# Designing a minibinder for a Vibrio ChrR cupin-like domain

The surface covered on this Vibrio ChrR cupin-like domain protein is a largely hydrophobic stretch of strands, bordered by a short helix and loops bearing charged side chains. The binder has 63 residues and two helices.

Target sequence: MRDVIFKQNLLNDVNQISWSPMNTDGRLGVNICEIFNDISFGEHGSRLAILNYEPGALVPKHLHTGYEMIFMLDGELFDDYGTYSKGDLVAYQPNSEHSLSTRSGCTFLVLWEKPAISIQGDA

Starting binder: MREMTEEEEEEEEEEFERRLRLILLFLYIVIAVVALIEGDEEEVRRARKAAEELLEDFLKRRR

Here is the predicted structure of the unmutated complex.
């Protein structure tokens, strides 16, 4: 059971992953496959997931309340500070902000130490 | 009162340790992916085992 996620991701066949939409807080074109979610800690809860951004996806500006780490598996991801592609490991400090987009789509592993908060106050 | 209780100190240390284990879990998954791409089967097994141990700790939800 625990090996299934690794096999699916290493085959680079995202069509076999069971995606759930994550188009809240102004997100467009975002899908999630959750590995771990510790909701028992509420606003301190951590989350580990695989995200897929469809071509043209957009995530509005949000605040990181804890560390966020991203490992790019496929495609390209743009934020306020750069462009990231397959093999890149990216880390964001608490209290940092960014918005995200992609032109052609991407897939990446993400760790949220704590929940991200929409800057527009809708969190 | 400004002084932390023993209970508050234990909770803060538990949160710090949880953060470290989360970061390690993430990194071991990355290591396993890279090792599998490179064909290093021994490193894949070691990284998966480490990740499984960390994940099991989270599922137990200690304290």
């Amino acid at each position: 059971m625990r090996d299934v996620i690794f096999k699916q991701n290493l085959l680079n066949d995202v069509n076999q992953i069971s995606w759930s939409p994550m188009n809240t807080d102004g997100r467009l074109g975002v899908n999630i496959c959750e590995i771990f979610n510790d909701i028992s800690f509420g606003e301190h809860g951590s989350r580990l997931a695989i995200l897929n951004y469809e071509p043209g996806a957009l995530v509005p500006k949000h605040l990181h309340t804890g560390y966020e780490m991203i490992f790019m598996l496929d495609g390209e991801l743009f934020d306020d500070y750069g462009t990231y592609s397959k093999g890149d490991l990216v880390a964001y400090q608490p209290n940092s902000e960014h918005s995200l987009s992609t032109r052609s789509g991407c897939t990446f592993l993400v760790l949220w130490e704590k929940p991200a908060i929409s800057i527009q106050g809708d969190a | 009162m400004r002084e932390m209780t023993e209970e508050e100190e234990e909770e803060e240390e538990e949160e710090f340790e949880r953060r470290l284990r989360l970061i390690l879990l993430f990194l071991y998954i990355v290591i396993a992916v890279v090792a599998l791409i490179e064909g290093d089967e021994e490193e894949v097994r070691r990284a998966r085992k480490a990740a499984e141990e960390l994940l099991e700790d989270f599922l137990k939800r200690r304290r």

Every structure and effect on binding described here comes from computation, not experiment. Each candidate is compared with its parent, the best design so far. Substitutions are always in the binder, as are all residues not marked as the target's.

## The helices over the target's strands

The first candidate carries I23V in helix 1. The starting binder has no reliable placement on the target, so Ile23 has no assignable partners. Predicted affinity is essentially unchanged, and the placement remains uncertain.

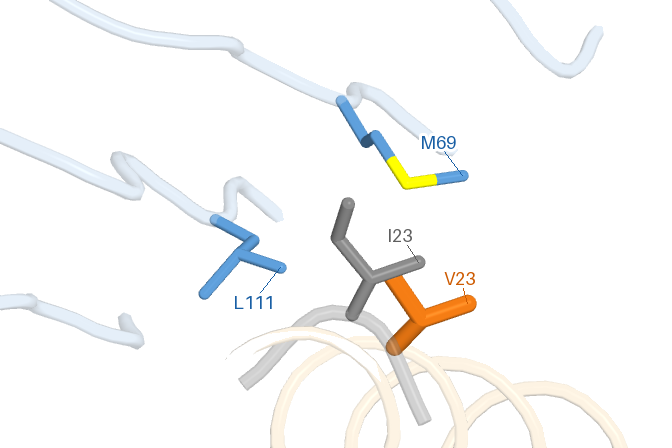
I23V near target Met69 and Leu111, with the old side chain gray, the new one orange and target residues blue. Each close-up shows one of several predicted models, with close polar atoms joined by dashes; the description keeps to bonds found in a majority of the models.

R19N/F26Y/V30Q/R48H alters four residues whose contacts are likewise unknown. The modelled interaction gets weaker. There is still no dependable pose to explain why.

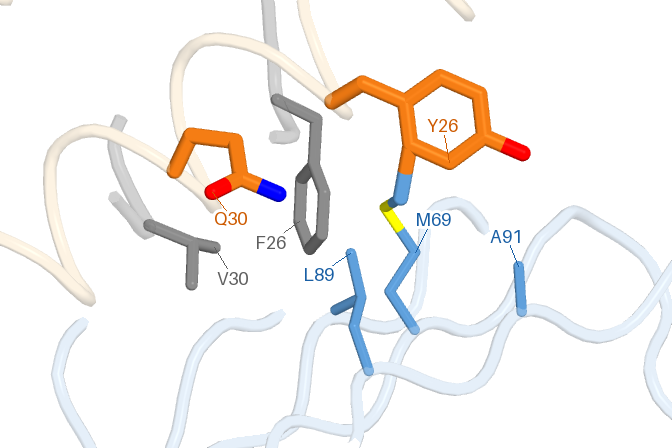
F26Y/V30Q near target Met69, Leu89 and Ala91, with the old binder superimposed on the new pose.

F58Y adds a hydroxyl to Phe58, in helix 2 of the same unplaced parent. It is predicted to stabilize the complex and is carried forward. The binder now has a defined pose, with Tyr58 against target Phe36 and hydrogen-bonded to target Asp38. Tyrosine probably suits this boundary by offering both an aromatic face and a polar tip.

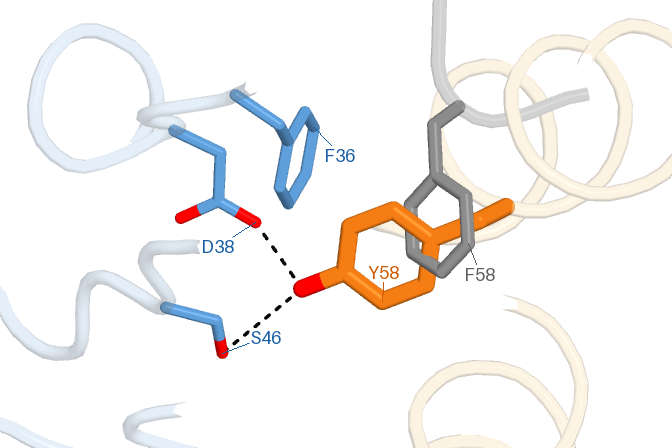
F58Y with target Phe36, Asp38 and Ser46.

## The charged rim

E15W/R48G/R62Y replaces Glu15 and Arg62, which form salt bridges with target Lys114 and Asp38 respectively, and Arg48, which rests on target Leu11. Predicted affinity falls. Trp15 meets target His44 and Lys114, and Tyr62 meets target Phe41, but both bridges are gone and Gly48 has no lasting partner. Aromatic packing apparently does not repay these losses.

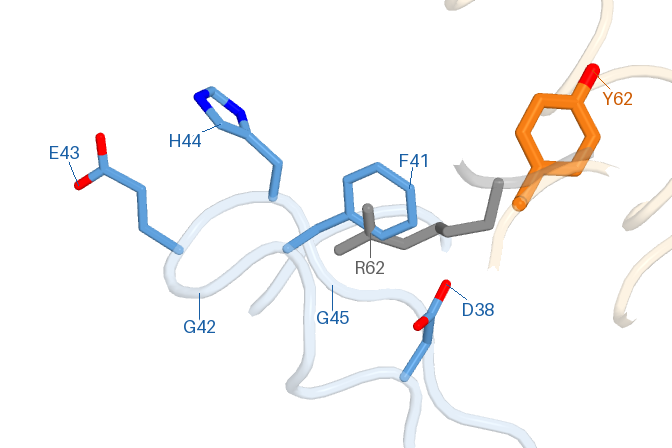
R62Y with target Asp38 and the Phe41 to Gly45 stretch.

R48L changes only the arginine lying against target Leu11. This is predicted to destabilize the complex. Leu48 touches target Leu10 instead, suggesting that hydrophobic contact cannot replace arginine's reach or polar end.

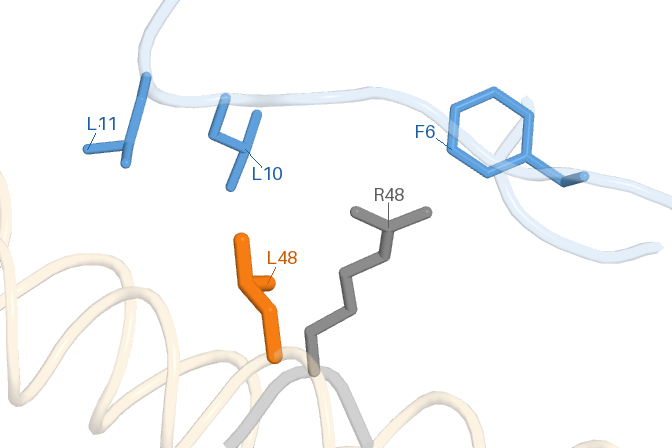
R48L with target Phe6, Leu10 and Leu11.

E52R reverses the charge of Glu52, a neighbour of target Phe6. The modelled interaction weakens. Arg52 finds no consistent partner, and its positive charge may sit poorly near the binder's own Arg48 and Lys49.

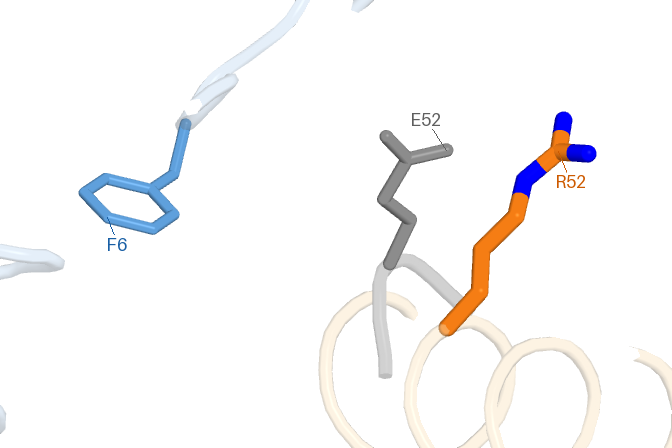
E52R beside target Phe6.

## The hydrophobic centre and its borders

R19T/V33I/L54A affects Arg19, salt-bridged to target Glu113; Val33, against target Leu73; and Leu54, outside the interface. Predicted affinity holds level, so the parent stays. Thr19 hydrogen-bonds to target Glu113 and Ile33 still meets target Leu73, perhaps an even exchange.

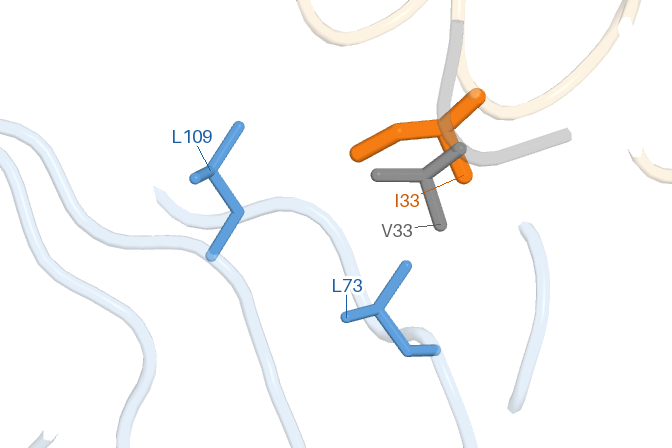
V33I with target Leu73 and Leu109.

R19T/I29T/R48K/L55V revisits both arginines, along with Ile29, which sits among target Phe6, Leu48 and Leu109, and Leu55, on target Phe36. The combination is predicted to destabilize the complex. The pose becomes unreliable, and no single substitution can be blamed.

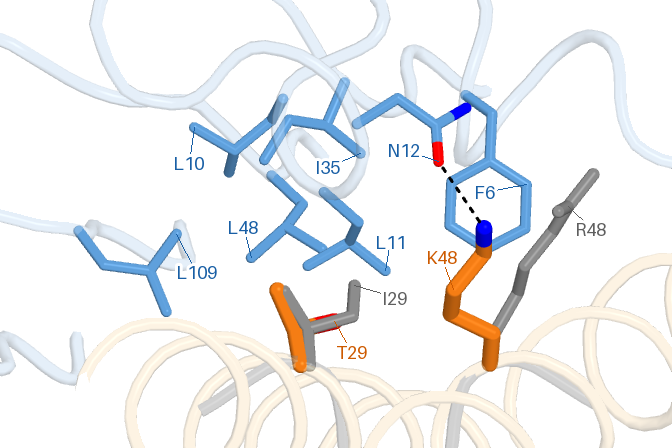
I29T/R48K with target residues including Phe6, Leu11, Leu48 and Leu109.

E14A/R19A/V30A shortens Glu14, which has no steady partner; Arg19, against target Tyr67 and Glu113; and Val30, on target Phe71. Predicted affinity rises, making this the parent. Ala19 and Ala30 keep those neighbours, though the salt bridge goes, and Leu36 gains contact with target Asp13. Smaller side chains may let helix 1 settle better.

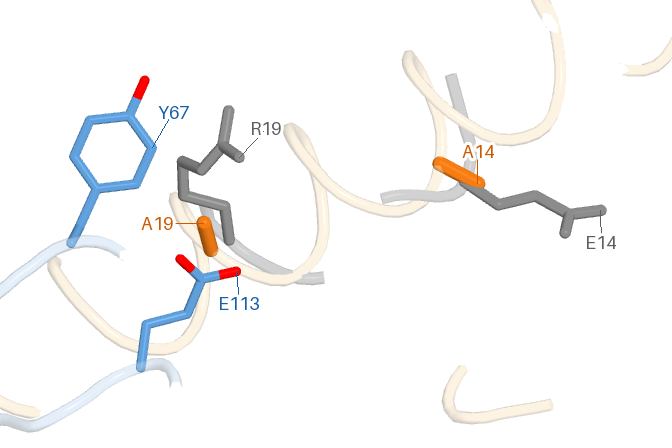
R19A/E14A with target Tyr67 and Glu113.

## The ends of the interface

E15D/L25E/R48A/R62M alters the Glu15 bridge to target Lys114, the Arg48 hydrogen bond to target Asn12, and the Arg62 bridges to target Asp3 and Asp38; Leu25 has no regular contact. The modelled interaction gets much weaker, and the placement is no longer trustworthy. Lost polar anchors, or a new charge near hydrophobic surface, could be responsible.

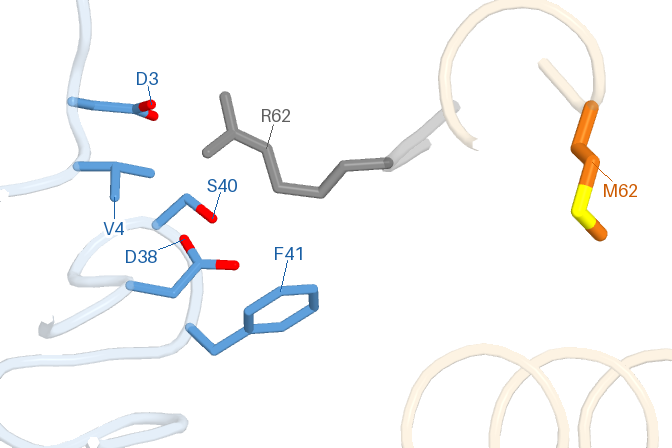
R62M overlaid on the parent's pose, near target Asp3, Val4 and Asp38.

In E15Q/I29T/E52A, the outgoing Glu15 pairs with target Lys114, Ile29 contacts target Ile35, Leu48 and Leu109, and Glu52 grazes target Gln8. Predicted affinity drops. Gln15 only brushes the target, and Thr29 keeps just the two leucines. The missing salt bridge is a plausible cause, though it is not isolated.

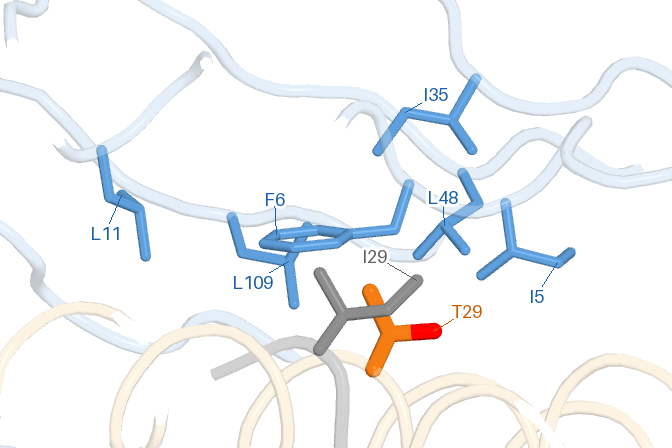
I29T with target residues including Ile35, Leu48 and Leu109.

A19T/L36A/R48K replaces Ala19, beside target Tyr67 and Glu113; Leu36, along target Leu11 to Val14; and Arg48, bonded to target Asn12. The complex is predicted to be less stable. Thr19 hydrogen-bonds to target Glu113, but Ala36 scarcely reaches target Leu11, and Lys48 lies on target Gln8 and Leu11 without arginine's bond. A looser hold on the target's helix is the likely cost.

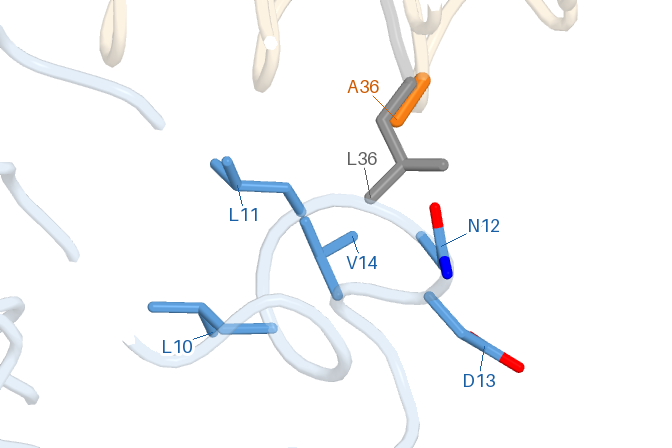
L36A beside target Leu10 through Val14.

## Packing along both helices

M1H/E6P/L55V changes two residues outside the interface and Leu55, which touches target Phe6 and Phe36. Predicted affinity falls sharply, and no clear pose remains. Proline may disturb helix 1, but the contacts offer no explanation.

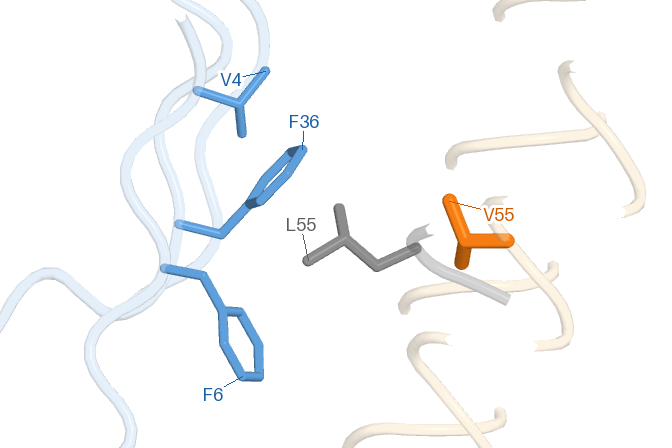
L55V overlaid on the parent's pose, with target Val4, Phe6 and Phe36.

E17M/V33I/L55V combines the same Leu55 substitution with changes at Glu17, which lacks a partner, and Val33, on target Leu73. The modelled interaction gets stronger, and all three are kept. Ile33 also reaches target Ile50, and Val55 retains both phenylalanines, while Ile29 loses target Ile35. Fuller packing by Ile33 may help, although V33I gave no net gain in its earlier combination.

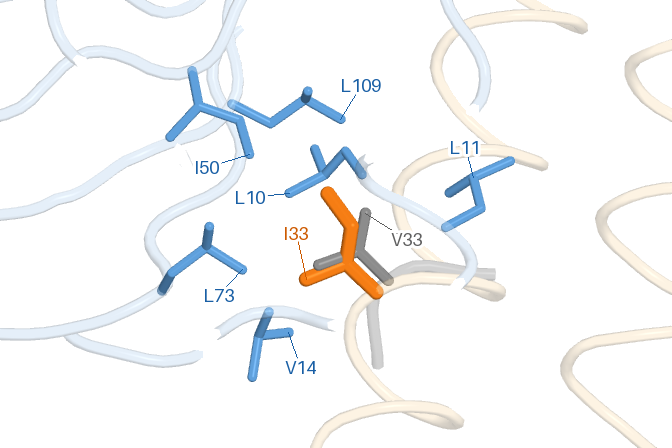
V33I with target residues including Ile50, Leu73 and Leu109.

E15Q/L22G/L36A neutralizes the partner of target Lys114 and trims two leucines: Leu22, on target Phe36, Leu111 and Glu113, and Leu36, along target Leu11 to Val14. This is predicted to destabilize the complex greatly. With the pose uncertain, lost packing and glycine's poor helix propensity are only plausible reasons.

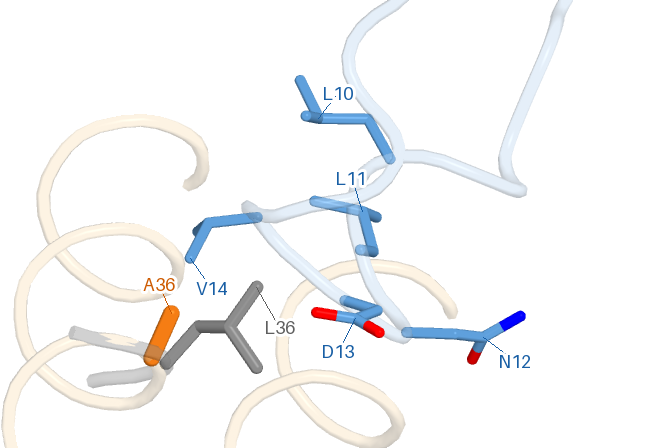
L36A overlaid on the parent's pose, beside target Leu10 through Val14.

E52A alone removes the Glu52 hydrogen bond to target Gln8. Predicted affinity hardly moves, and the parent is retained. Ala52 just skims target Phe6 and Gln8, so the bond seems dispensable.

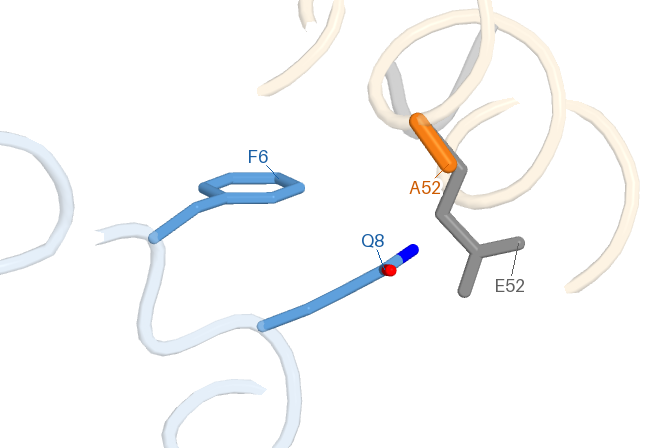
E52A with target Phe6 and Gln8.

I29T/E52A/E53Q/L59K repeats that substitution and alters Ile29, among target Phe6, Leu11, Leu48 and Leu109; Glu53, without a partner; and Leu59, on target Val4. Predicted affinity rises, and this candidate becomes the parent. Thr29 keeps target Leu48 and Leu109, Lys59 keeps target Val4, and Arg48 gains packing against target Asn12. A less negative binder may suit this acidic target, but the credit cannot be assigned.

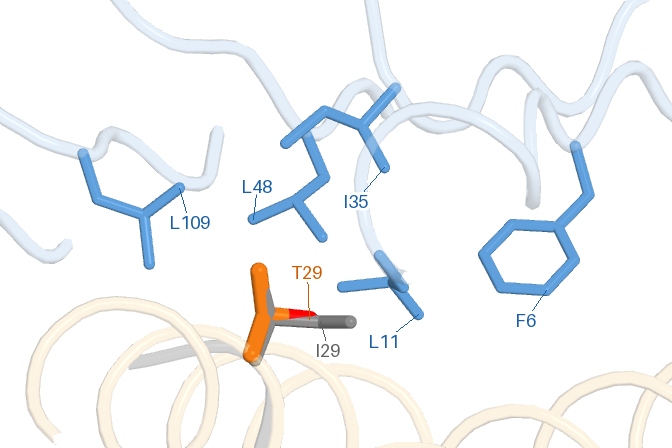
I29T with target Phe6, Leu11, Ile35, Leu48 and Leu109.

## The target's Glu113 and Lys114 loop

E15Q/A19T/K49E changes Glu15, now only brushing target Lys114; Ala19, on target Glu113; and Lys49, which has no stable contact. The modelled interaction becomes far weaker, with no reliable pose. The charge reversal may be unfavorable near an acidic target.

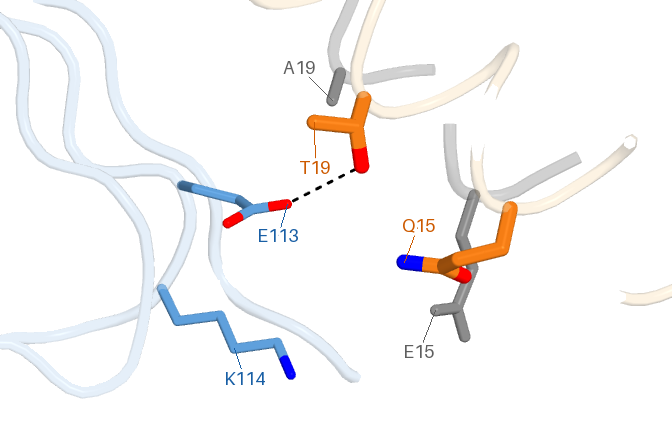
A19T/E15Q with target Glu113 and Lys114.

E9R/E15Q/A19T makes the same two loop-facing substitutions while replacing Glu9, which lies outside the interface. Predicted affinity is about the same, and the parent stays. Gln15 and Thr19 both hydrogen-bond to target Glu113 without net benefit. This points to K49E in the preceding loss, unless E9R compensates here.

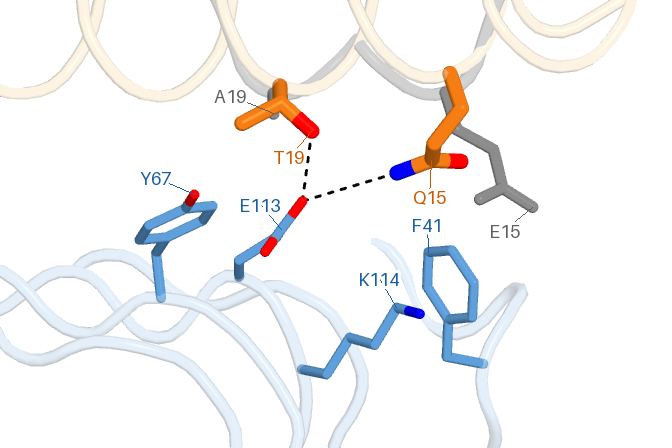
A19T/E15Q with target Phe41, Tyr67, Glu113 and Lys114.

## The whole interface

The best design is E14A/E17M/R19A/I29T/V30A/V33I/E52A/E53Q/L55V/F58Y/L59K. Its interface is confidently modelled, and its predicted affinity is far above that of the starting binder.

Final binder: MREMTEEEEEEEEAEFMRALRLILLFLYTAIAIVALIEGDEEEVRRARKAAAQLVEDYKKRRR

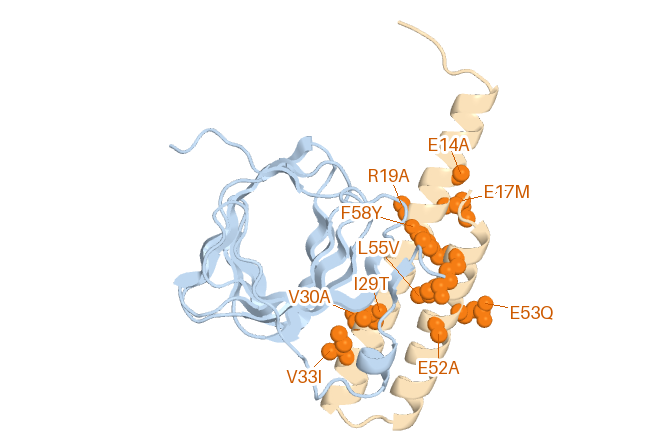
The final complex, with the target pale blue, the binder pale orange and side chains that differ from the start as orange spheres.

The predictions favor a mostly hydrophobic helix across the target's strands. Phe26 lies at its centre, among target Leu48, Met69, Phe71, Leu89 and Leu109 to Leu111, flanked by Leu22, Ile23 and Leu25. Small residues fit at binder positions 19 and 30, threonine can serve at 29, and larger aliphatic ones suit 33 and 36, although these preferences all come from combined substitutions.

On helix 2, single substitutions support tyrosine at 58, for target Phe36 and Asp38, and arginine at 48, for target Leu11 and Asn12. Val55 covers target Phe6 and Phe36, and just beyond the helix Arg62 pairs with target Asp3.

The predictions argue against replacing Arg48 or placing arginine at 52. More tentatively, they disfavor trimming Leu22 or Leu36, removing Arg62, adding acids at 25 or 49, and putting glycine or proline in the helices.